# Designing a minibinder for a HicB family protein

The target is a HicB family protein from Synergistota.

Target sequence: MEKEYVYPAVLAFGYDEGRLWAANFVGLSGCWVEGEDREDVIKRAPEVLKEYLKCCIEAEWPIPGPPKADDLEAADVGEVIIVKCRI

Starting binder sequence: SERERAVRNMAKGIIMTALMIKDEELLEELLRPDIEQIVEMKSEEGQAAILKRIFERFERHPDKSEELSDLVSRLFEEAIEEKRRRQ

Modelled complex:
Amino acid sequence: MEKEYVYPAVLAFGYDEGRLWAANFVGLSGCWVEGEDREDVIKRAPEVLKEYLKCCIEAEWPIPGPPKADDLEAADVGEVIIVKCRI
Amino acid sequence: SERERAVRNMAKGIIMTALMIKDEELLEELLRPDIEQIVEMKSEEGQAAILKRIFERFERHPDKSEELSDLVSRLFEEAIEEKRRRQ
Repeated sequence: MEKEYVYPAVLAFGYDEGRLWAANFVGLSGCWVEGEDREDVIKRAPEVLKEYLKCCIEAEWPIPGPPKADDLEAADVGEVIIVKCRI
Repeated sequence: SERERAVRNMAKGIIMTALMIKDEELLEELLRPDIEQIVEMKSEEGQAAILKRIFERFERHPDKSEELSDLVSRLFEEAIEEKRRRQ
């Protein structure tokens, strides 16, 4: 039976003074996506999340819960997108 | 190799989080598990490679470099001490 996973990602442009957009799943070590086009990064984020979580499941690695949206808002982290995938 | 890619992805994820999150409390909360994961690696060479990539990248951001390097160093020292206490 498939399960739905929902995680926030911080979306930013030029976080390191470069010319790339990035969506970073804060709290999921090594789960991020970069690209030159904002909408393309957003479009690819669900598959990147899905592949990351599938690897965790296959390796029996604990999957951290998502950071709370309220905590991210209170910290003024910038633009946050909510990303969903089904496994 | 897949291990080398995982090391680069982990280092980059930590760098992204450190450059994207301004709130110090949230940043520490998000980075601590990542740093603990580094400490649990069996390969000291892998640990060193990740940290080297992180610190070298921070040097490219002189306004933030000392603060971020100090935070990562402190979290690493704390994780090392906690690991020793468990053993």

All structures and outcomes here are computed predictions, and no affinity has been measured.

## Mutant 1

Should I expect K12F/D23N to leave binding intact, or change it?

Prediction: Change it, much for the worse. K12, in the binder's first helix, lies against target W32 and forms a salt bridge with target E34, while binder loop residue D23 touches target A75. The mutant cannot be placed reliably on the target. Phenylalanine cannot keep the salt bridge, a possible cause, though D23N may contribute. The starting design remains the parent sequence.

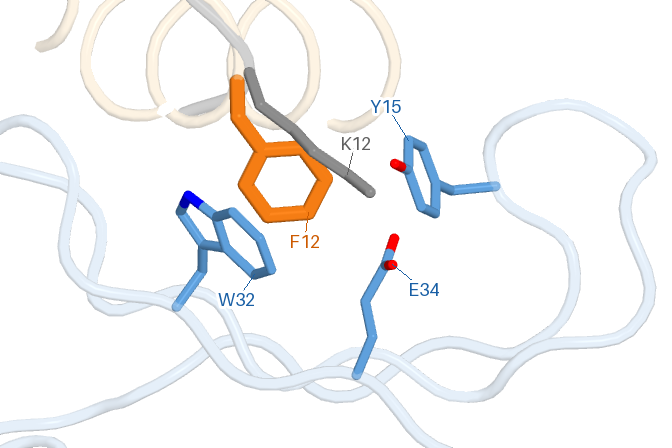
K12F laid onto the parent's pose near target Y15, W32 and E34, with the old side chain gray, the new one orange and target residues blue. Each close-up shows one of several predicted models, with close polar atoms joined by dashes; the text counts only contacts that most of the models share.

## Mutant 2

Would N9R/K52E bind more weakly than the parent sequence, or more strongly?

Prediction: More strongly, most likely. In the first helix, R9 keeps the backbone hydrogen bond that N9 made to target W32. Its longer side chain also rests against that ring and hydrogen-bonds to the backbone of target G30 and W32. Third-helix position 52 has no lasting target contact either way, so R9 is the likelier contributor. This mutant becomes the parent sequence.

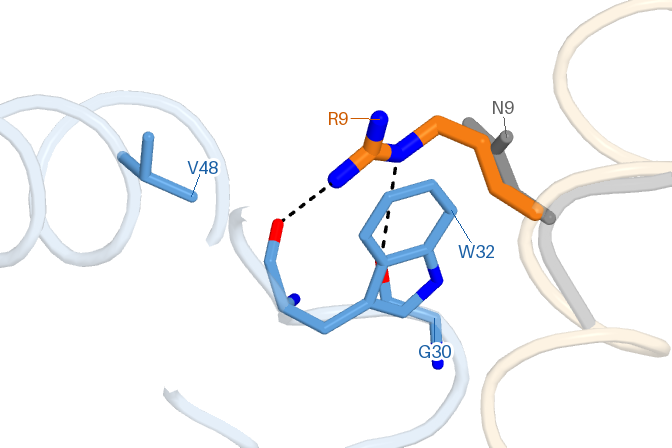
N9R with target G30, W32 and V48.

## Mutant 3

Suppose M16L/M20Q were introduced. What would happen to binding?

Prediction: It would probably weaken. M16, in the first helix, spreads across target Y15, A22, N24, W32 and E34, whereas the shorter, branched leucine reaches only N24 and W32. One turn along, Q20 retains methionine's contacts with target V10 and Y15 and hydrogen-bonds to target N24. That bond apparently does not make up for reduced nonpolar packing.

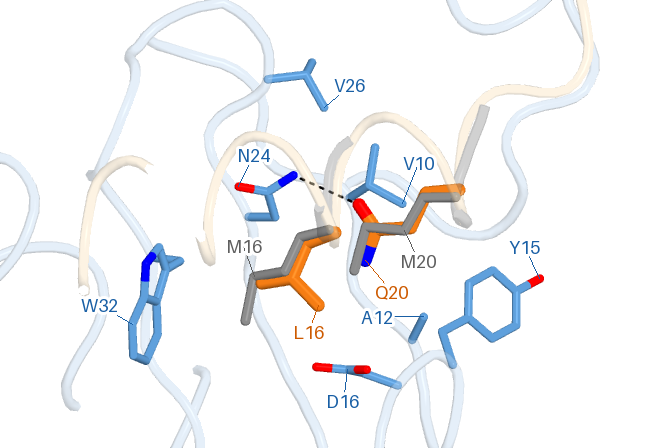
M16L/M20Q with target V10, Y15, N24 and W32.

## Mutant 4

How does R9W/H61N compare with the parent sequence in affinity?

Prediction: It falls far short. Tryptophan still touches target W32, but the hydrogen bonds from position 9 to target G30 and W32 disappear. Binder loop residue H61 only grazes target D16, so losing that contact probably matters less. Ring contact alone seems a poor substitute for arginine's bonds.

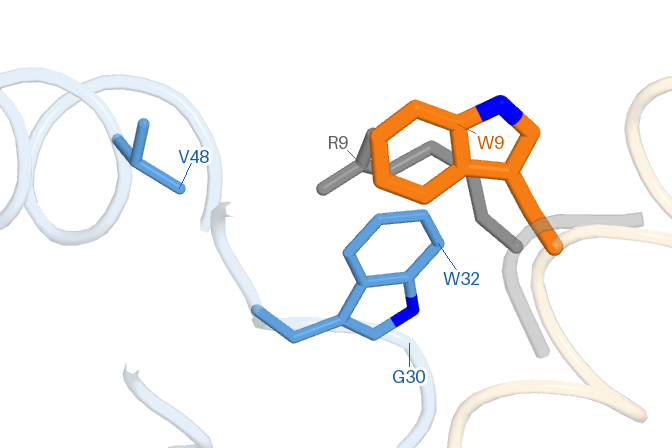
R9W with target G30, W32 and V48.

## Mutant 5

Is binding enhanced by L30M/R57E?

Prediction: No, diminished. In the second helix, M30 keeps leucine's contacts with target V26 and P67 and adds target L72. In the third, R57E removes a salt bridge to target D16 and puts a like charge in its place. The charge reversal is the more plausible cost, although it is not tested alone.

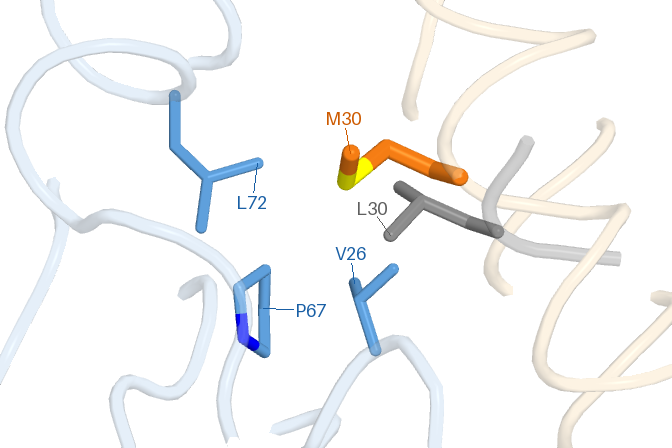
L30M with target V26, P67 and L72.

## Mutant 6

Should I expect G13V/M20Y to preserve binding, or alter it?

Prediction: Alter it, greatly for the worse. G13, in the first helix, lightly brushes target N24 and W32, and M20 fits against target V10, Y15 and N24. No dependable complex emerges. Both mutations add bulk facing the target's strands, so either could crowd the interface.

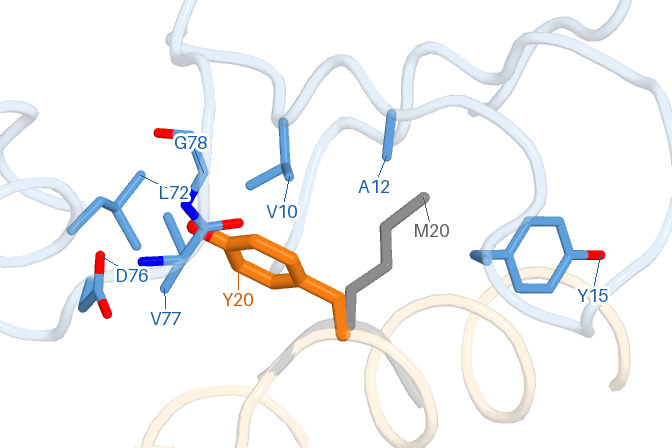
M20Y laid onto the parent's pose near target V10, A12, Y15 and V77.

## Mutant 7

Would M10S/K12N bind more weakly than the parent sequence, or more strongly?

Prediction: More weakly, most likely. M10, in the first helix, reaches target W61, a contact the small serine loses. N12 still touches target W32 but, being shorter and neutral, forms no salt bridge with target E34. Either loss could explain the decline.

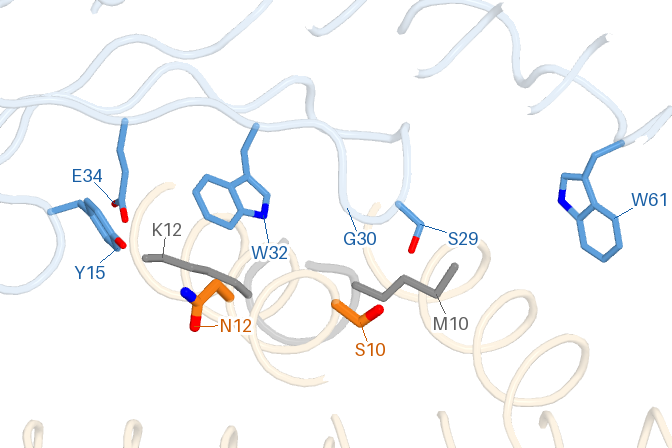
M10S/K12N with target W32, E34 and W61.

## Mutant 8

Suppose L30R/D34N were introduced. What would happen to binding?

Prediction: Probably little change at all. R30 retains target V26 and P67, adds target L72 and forms a salt bridge with target D71. In the same helix, N34 stays against the target loop, exchanging a hydrogen bond to the S29 backbone for bonds to G27 and L28. Losses elsewhere, including the bridge from binder R57 to target D16, may offset the gains. The parent sequence is kept.

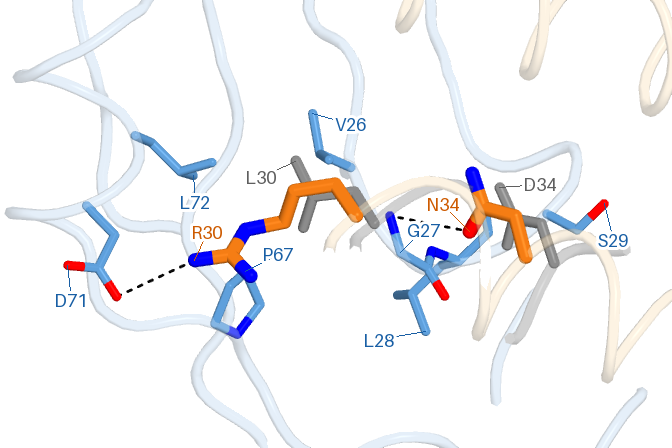
L30R/D34N with target V26, G27, L28, S29 and D71.

## Mutant 9

How does D23Y/M41I compare with the parent sequence in affinity?

Prediction: It falls short. Position 23 only grazes target A75, whether aspartate or tyrosine. M41, in the second helix, rests against target W61, and isoleucine loses that contact. Binder L30 also slips off target P67, suggesting a slightly looser fit along this helix.

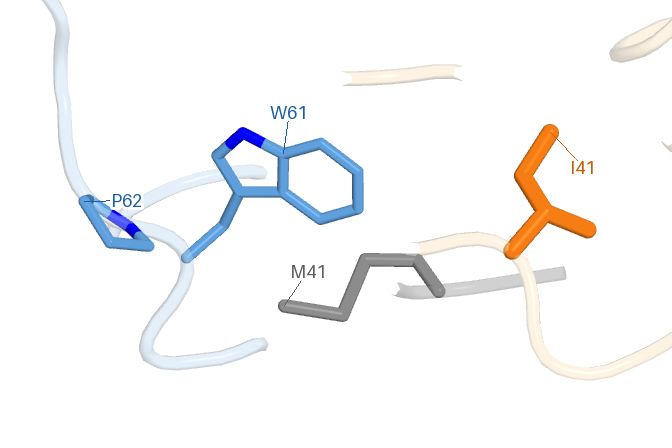
M41I with target W61 and P62.

## Mutant 10

Is binding enhanced by M16F/M41W?

Prediction: No, greatly diminished. F16 keeps most of methionine's partners but loses target E34, while W41 touches target P62 as well as W61. These modest changes do not explain so large a drop. Rigid rings may fit less comfortably than flexible methionines.

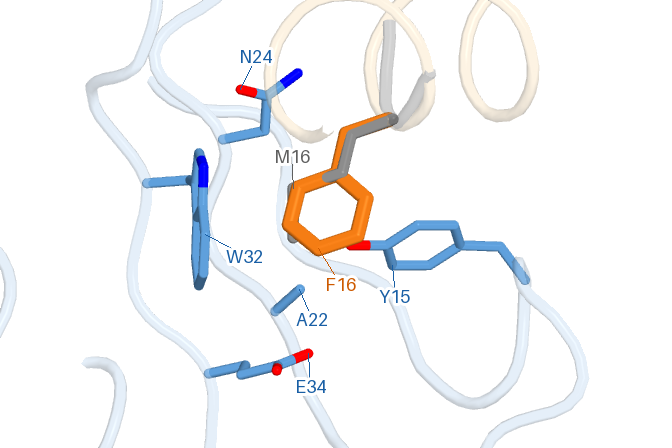
M16F with target Y15, A22, N24, W32 and E34.

## Mutant 11

Should I expect L30H/R57S to leave binding intact, or change it?

Prediction: Change it, much for the worse. H30 still meets target V26 and P67, but with a polar ring against nonpolar side chains. S57 only brushes target D16 and cannot form the salt bridge. Both may contribute, as may lost contacts from binder L26, D34 and Q37 in the second helix.

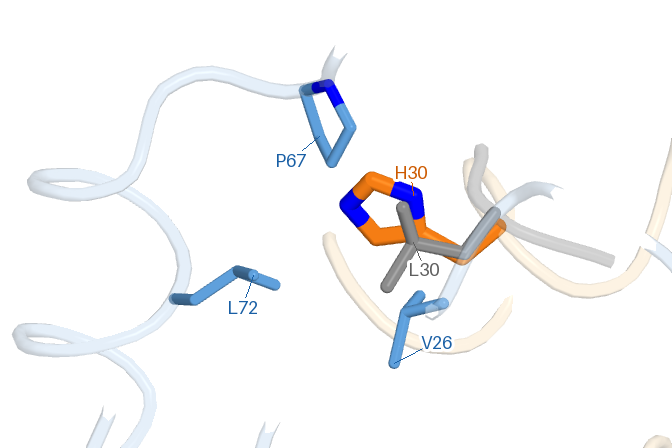
L30H with target V26, P67 and L72.

## Mutant 12

Would T17F/D34L bind more weakly than the parent sequence, or more strongly?

Prediction: Far more weakly, most likely. T17, in the first helix, hydrogen-bonds to target N24 and touches target V26, while D34 hydrogen-bonds to the backbone of target S29. The mutant finds no convincing placement. Neither new side chain can hydrogen-bond, and phenylalanine may also be too large.

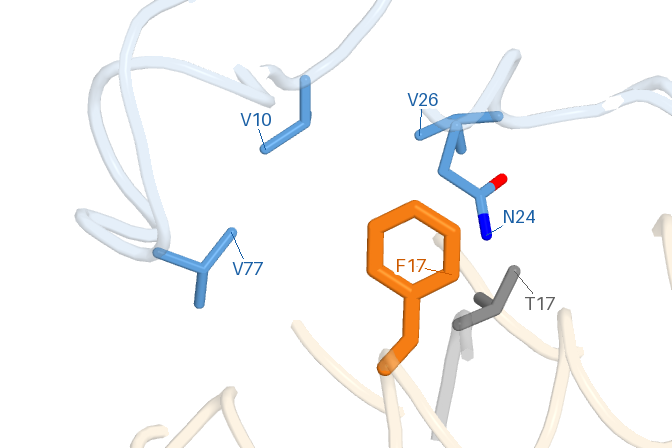
T17F with target V10, N24, V26 and V77.

## Mutant 13

Suppose G13W/T17N were introduced. What would happen to binding?

Prediction: It would probably weaken sharply. The modelled complex is again unreliable. Tryptophan puts the largest side chain where glycine sits close to target N24 and W32, so crowding is plausible, as with valine. Asparagine may also fail to reproduce T17's bond to target N24.

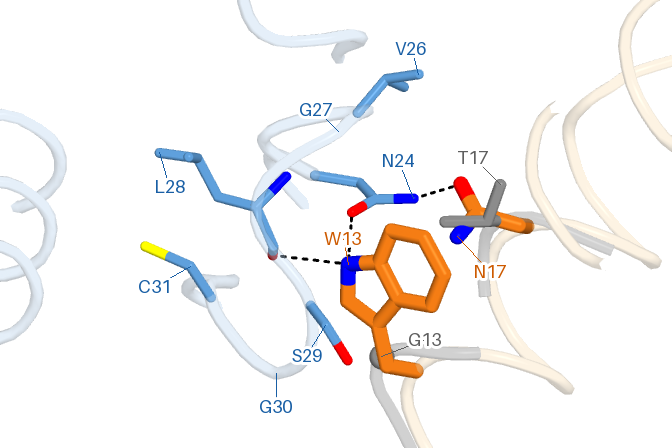
G13W/T17N with target N24, V26 and the G27 to C31 stretch.

## Mutant 14

How does K12Y/R57K compare with the parent sequence in affinity?

Prediction: It falls far short. No trustworthy binding arrangement appears. K57 keeps a positive charge that could pair with target D16, whereas Y12 cannot form a salt bridge with target E34. The resemblance to the K12F mutant points toward position 12, without isolating it.

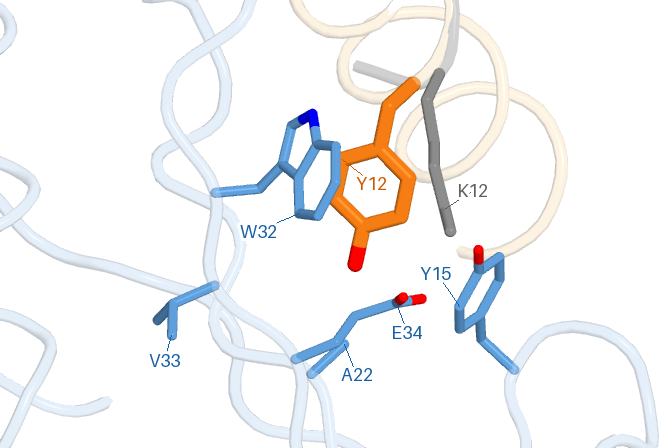
K12Y laid onto the parent's pose near target Y15, W32 and E34.

## Mutant 15

Is binding enhanced by L30F/M41V?

Prediction: Yes, enhanced. F30 keeps target V26 and P67 and extends to D71 and L72 on a target helix, while binder L26 shifts from target L72 to A75. V41 maintains contact with target W61. The broad nonpolar ring plausibly covers its patch better than leucine, though valine may share the credit. This mutant becomes the parent sequence.

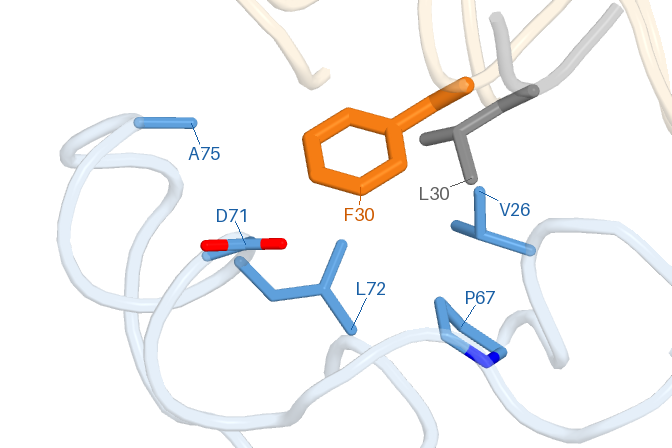
L30F with target V26, P67, D71, L72 and A75.

## Mutant 16

Should I expect R9L/M16F to preserve binding, or alter it?

Prediction: Alter it, greatly for the worse. The mutant has no reliable position on the target. Leucine cannot make arginine's side-chain bonds to the backbone of target G30 and W32, and phenylalanine replaces the methionine lying across target Y15, N24, W32 and E34. Disturbing both sides of W32 may be too much.

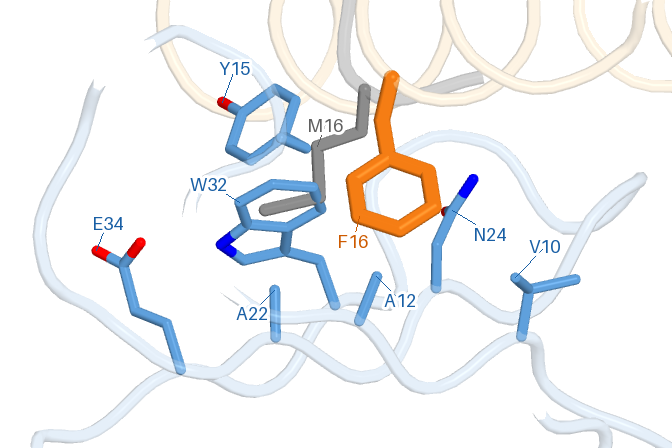
M16F with target Y15, N24, W32 and E34.

## Mutant 17

Would R9N/M10A bind more weakly than the parent sequence, or more strongly?

Prediction: Much more weakly, most likely. N9 touches target G30 and keeps its backbone bond to target W32, but lacks arginine's additional bonds and ring contact. A10 only grazes target S29 and G30, where methionine rested against S29 and W61. Binder V41 loses target W61 too, so both tryptophans appear less well covered.

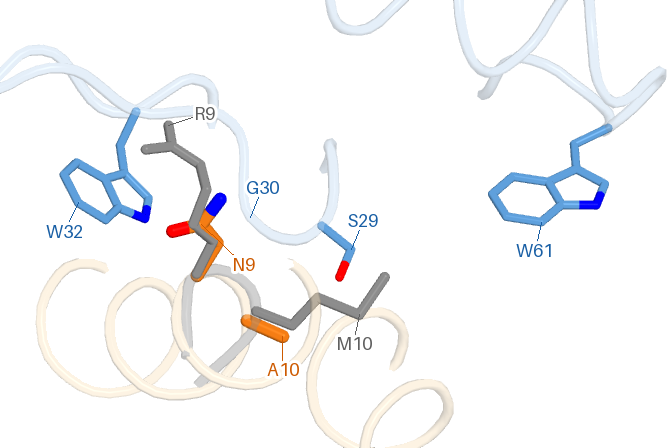
R9N/M10A with target S29, G30, W32 and W61.

## Mutant 18

Suppose L19F/P33A were introduced. What would happen to binding?

Prediction: It would likely improve. F19, in the first helix, meets the same target loop residues as leucine, Y15 and D16, and its ring may suit the tyrosine. A33 gives up proline's faint contact with target G27 but may let the second helix settle differently. Binder Q37 and I38 gain contacts with target S29, and binder D23 gains a backbone hydrogen bond with target A75, although other bonds are lost. Neither mutation can be credited alone. This mutant becomes the parent sequence.

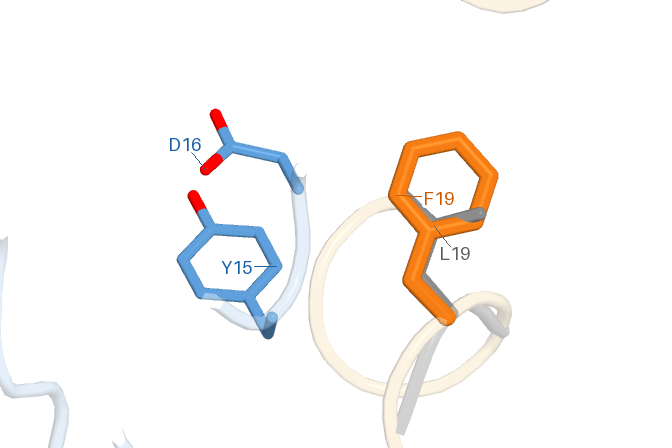
L19F with target Y15 and D16.

## Mutant 19

How does K12G/M16L compare with the parent sequence in affinity?

Prediction: It falls far short. G12 scarcely touches target W32, loses the salt bridge with target E34 and may destabilize the helix. L16 gains target A22 but loses E34. Binder R8 takes up contacts with W32 and E34, apparently without compensating.

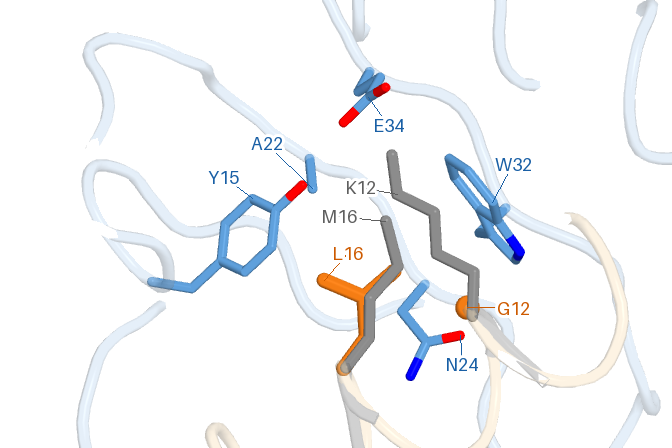
K12G/M16L with target Y15, A22, N24, W32 and E34.

## What the predictions favor

The best design is mutant 18, which carries N9R/L19F/L30F/P33A/M41V/K52E. It is predicted to bind far better than the start, with a confidently modelled interface.

Final binder sequence: SERERAVRRMAKGIIMTAFMIKDEELLEEFLRADIEQIVEVKSEEGQAAILERIFERFERHPDKSEELSDLVSRLFEEAIEEKRRRQ

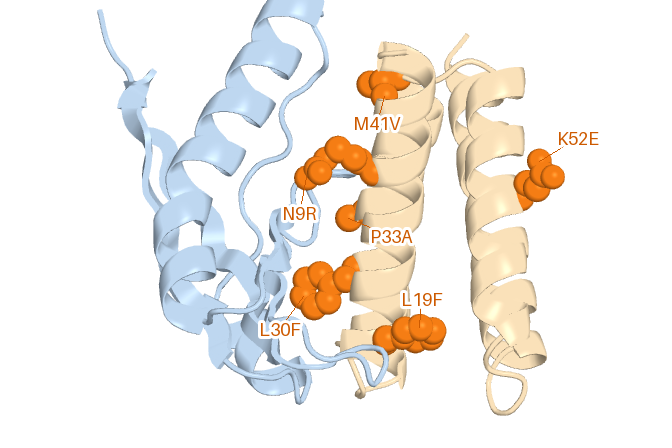
The final complex, with the target pale blue, the binder pale orange and side chains that differ from the start as orange spheres.

Because the mutations come in pairs, preferences at single positions are inferences. In the binder's first helix, the predictions favor long, positive side chains around target W32: R9 for backbone hydrogen bonds and K12 for the salt bridge with target E34. They favor flexible methionines at 10, 16 and 20, reaching target W61, W32 and V10 respectively. Glycine at 13 leaves room, threonine at 17 bonds to target N24, and phenylalanine at 19 lies against target Y15.

The binder's loop at 21 to 23 meets target A75 to V77. In the second helix, the predictions favor phenylalanine at 30 against target V26 and L72, polar side chains at 34 and 37 for the target loop around S29, and valine at 41 against target W61. Arginine at binder position 57 is worth retaining, although its bridge to target D16 is not always present.

The changes to avoid are added bulk at binder positions 13, 17 and 20, leucine or phenylalanine at 16, a small residue at 10, a nonpolar residue at 34, and loss of the positive charge at 9 or 12.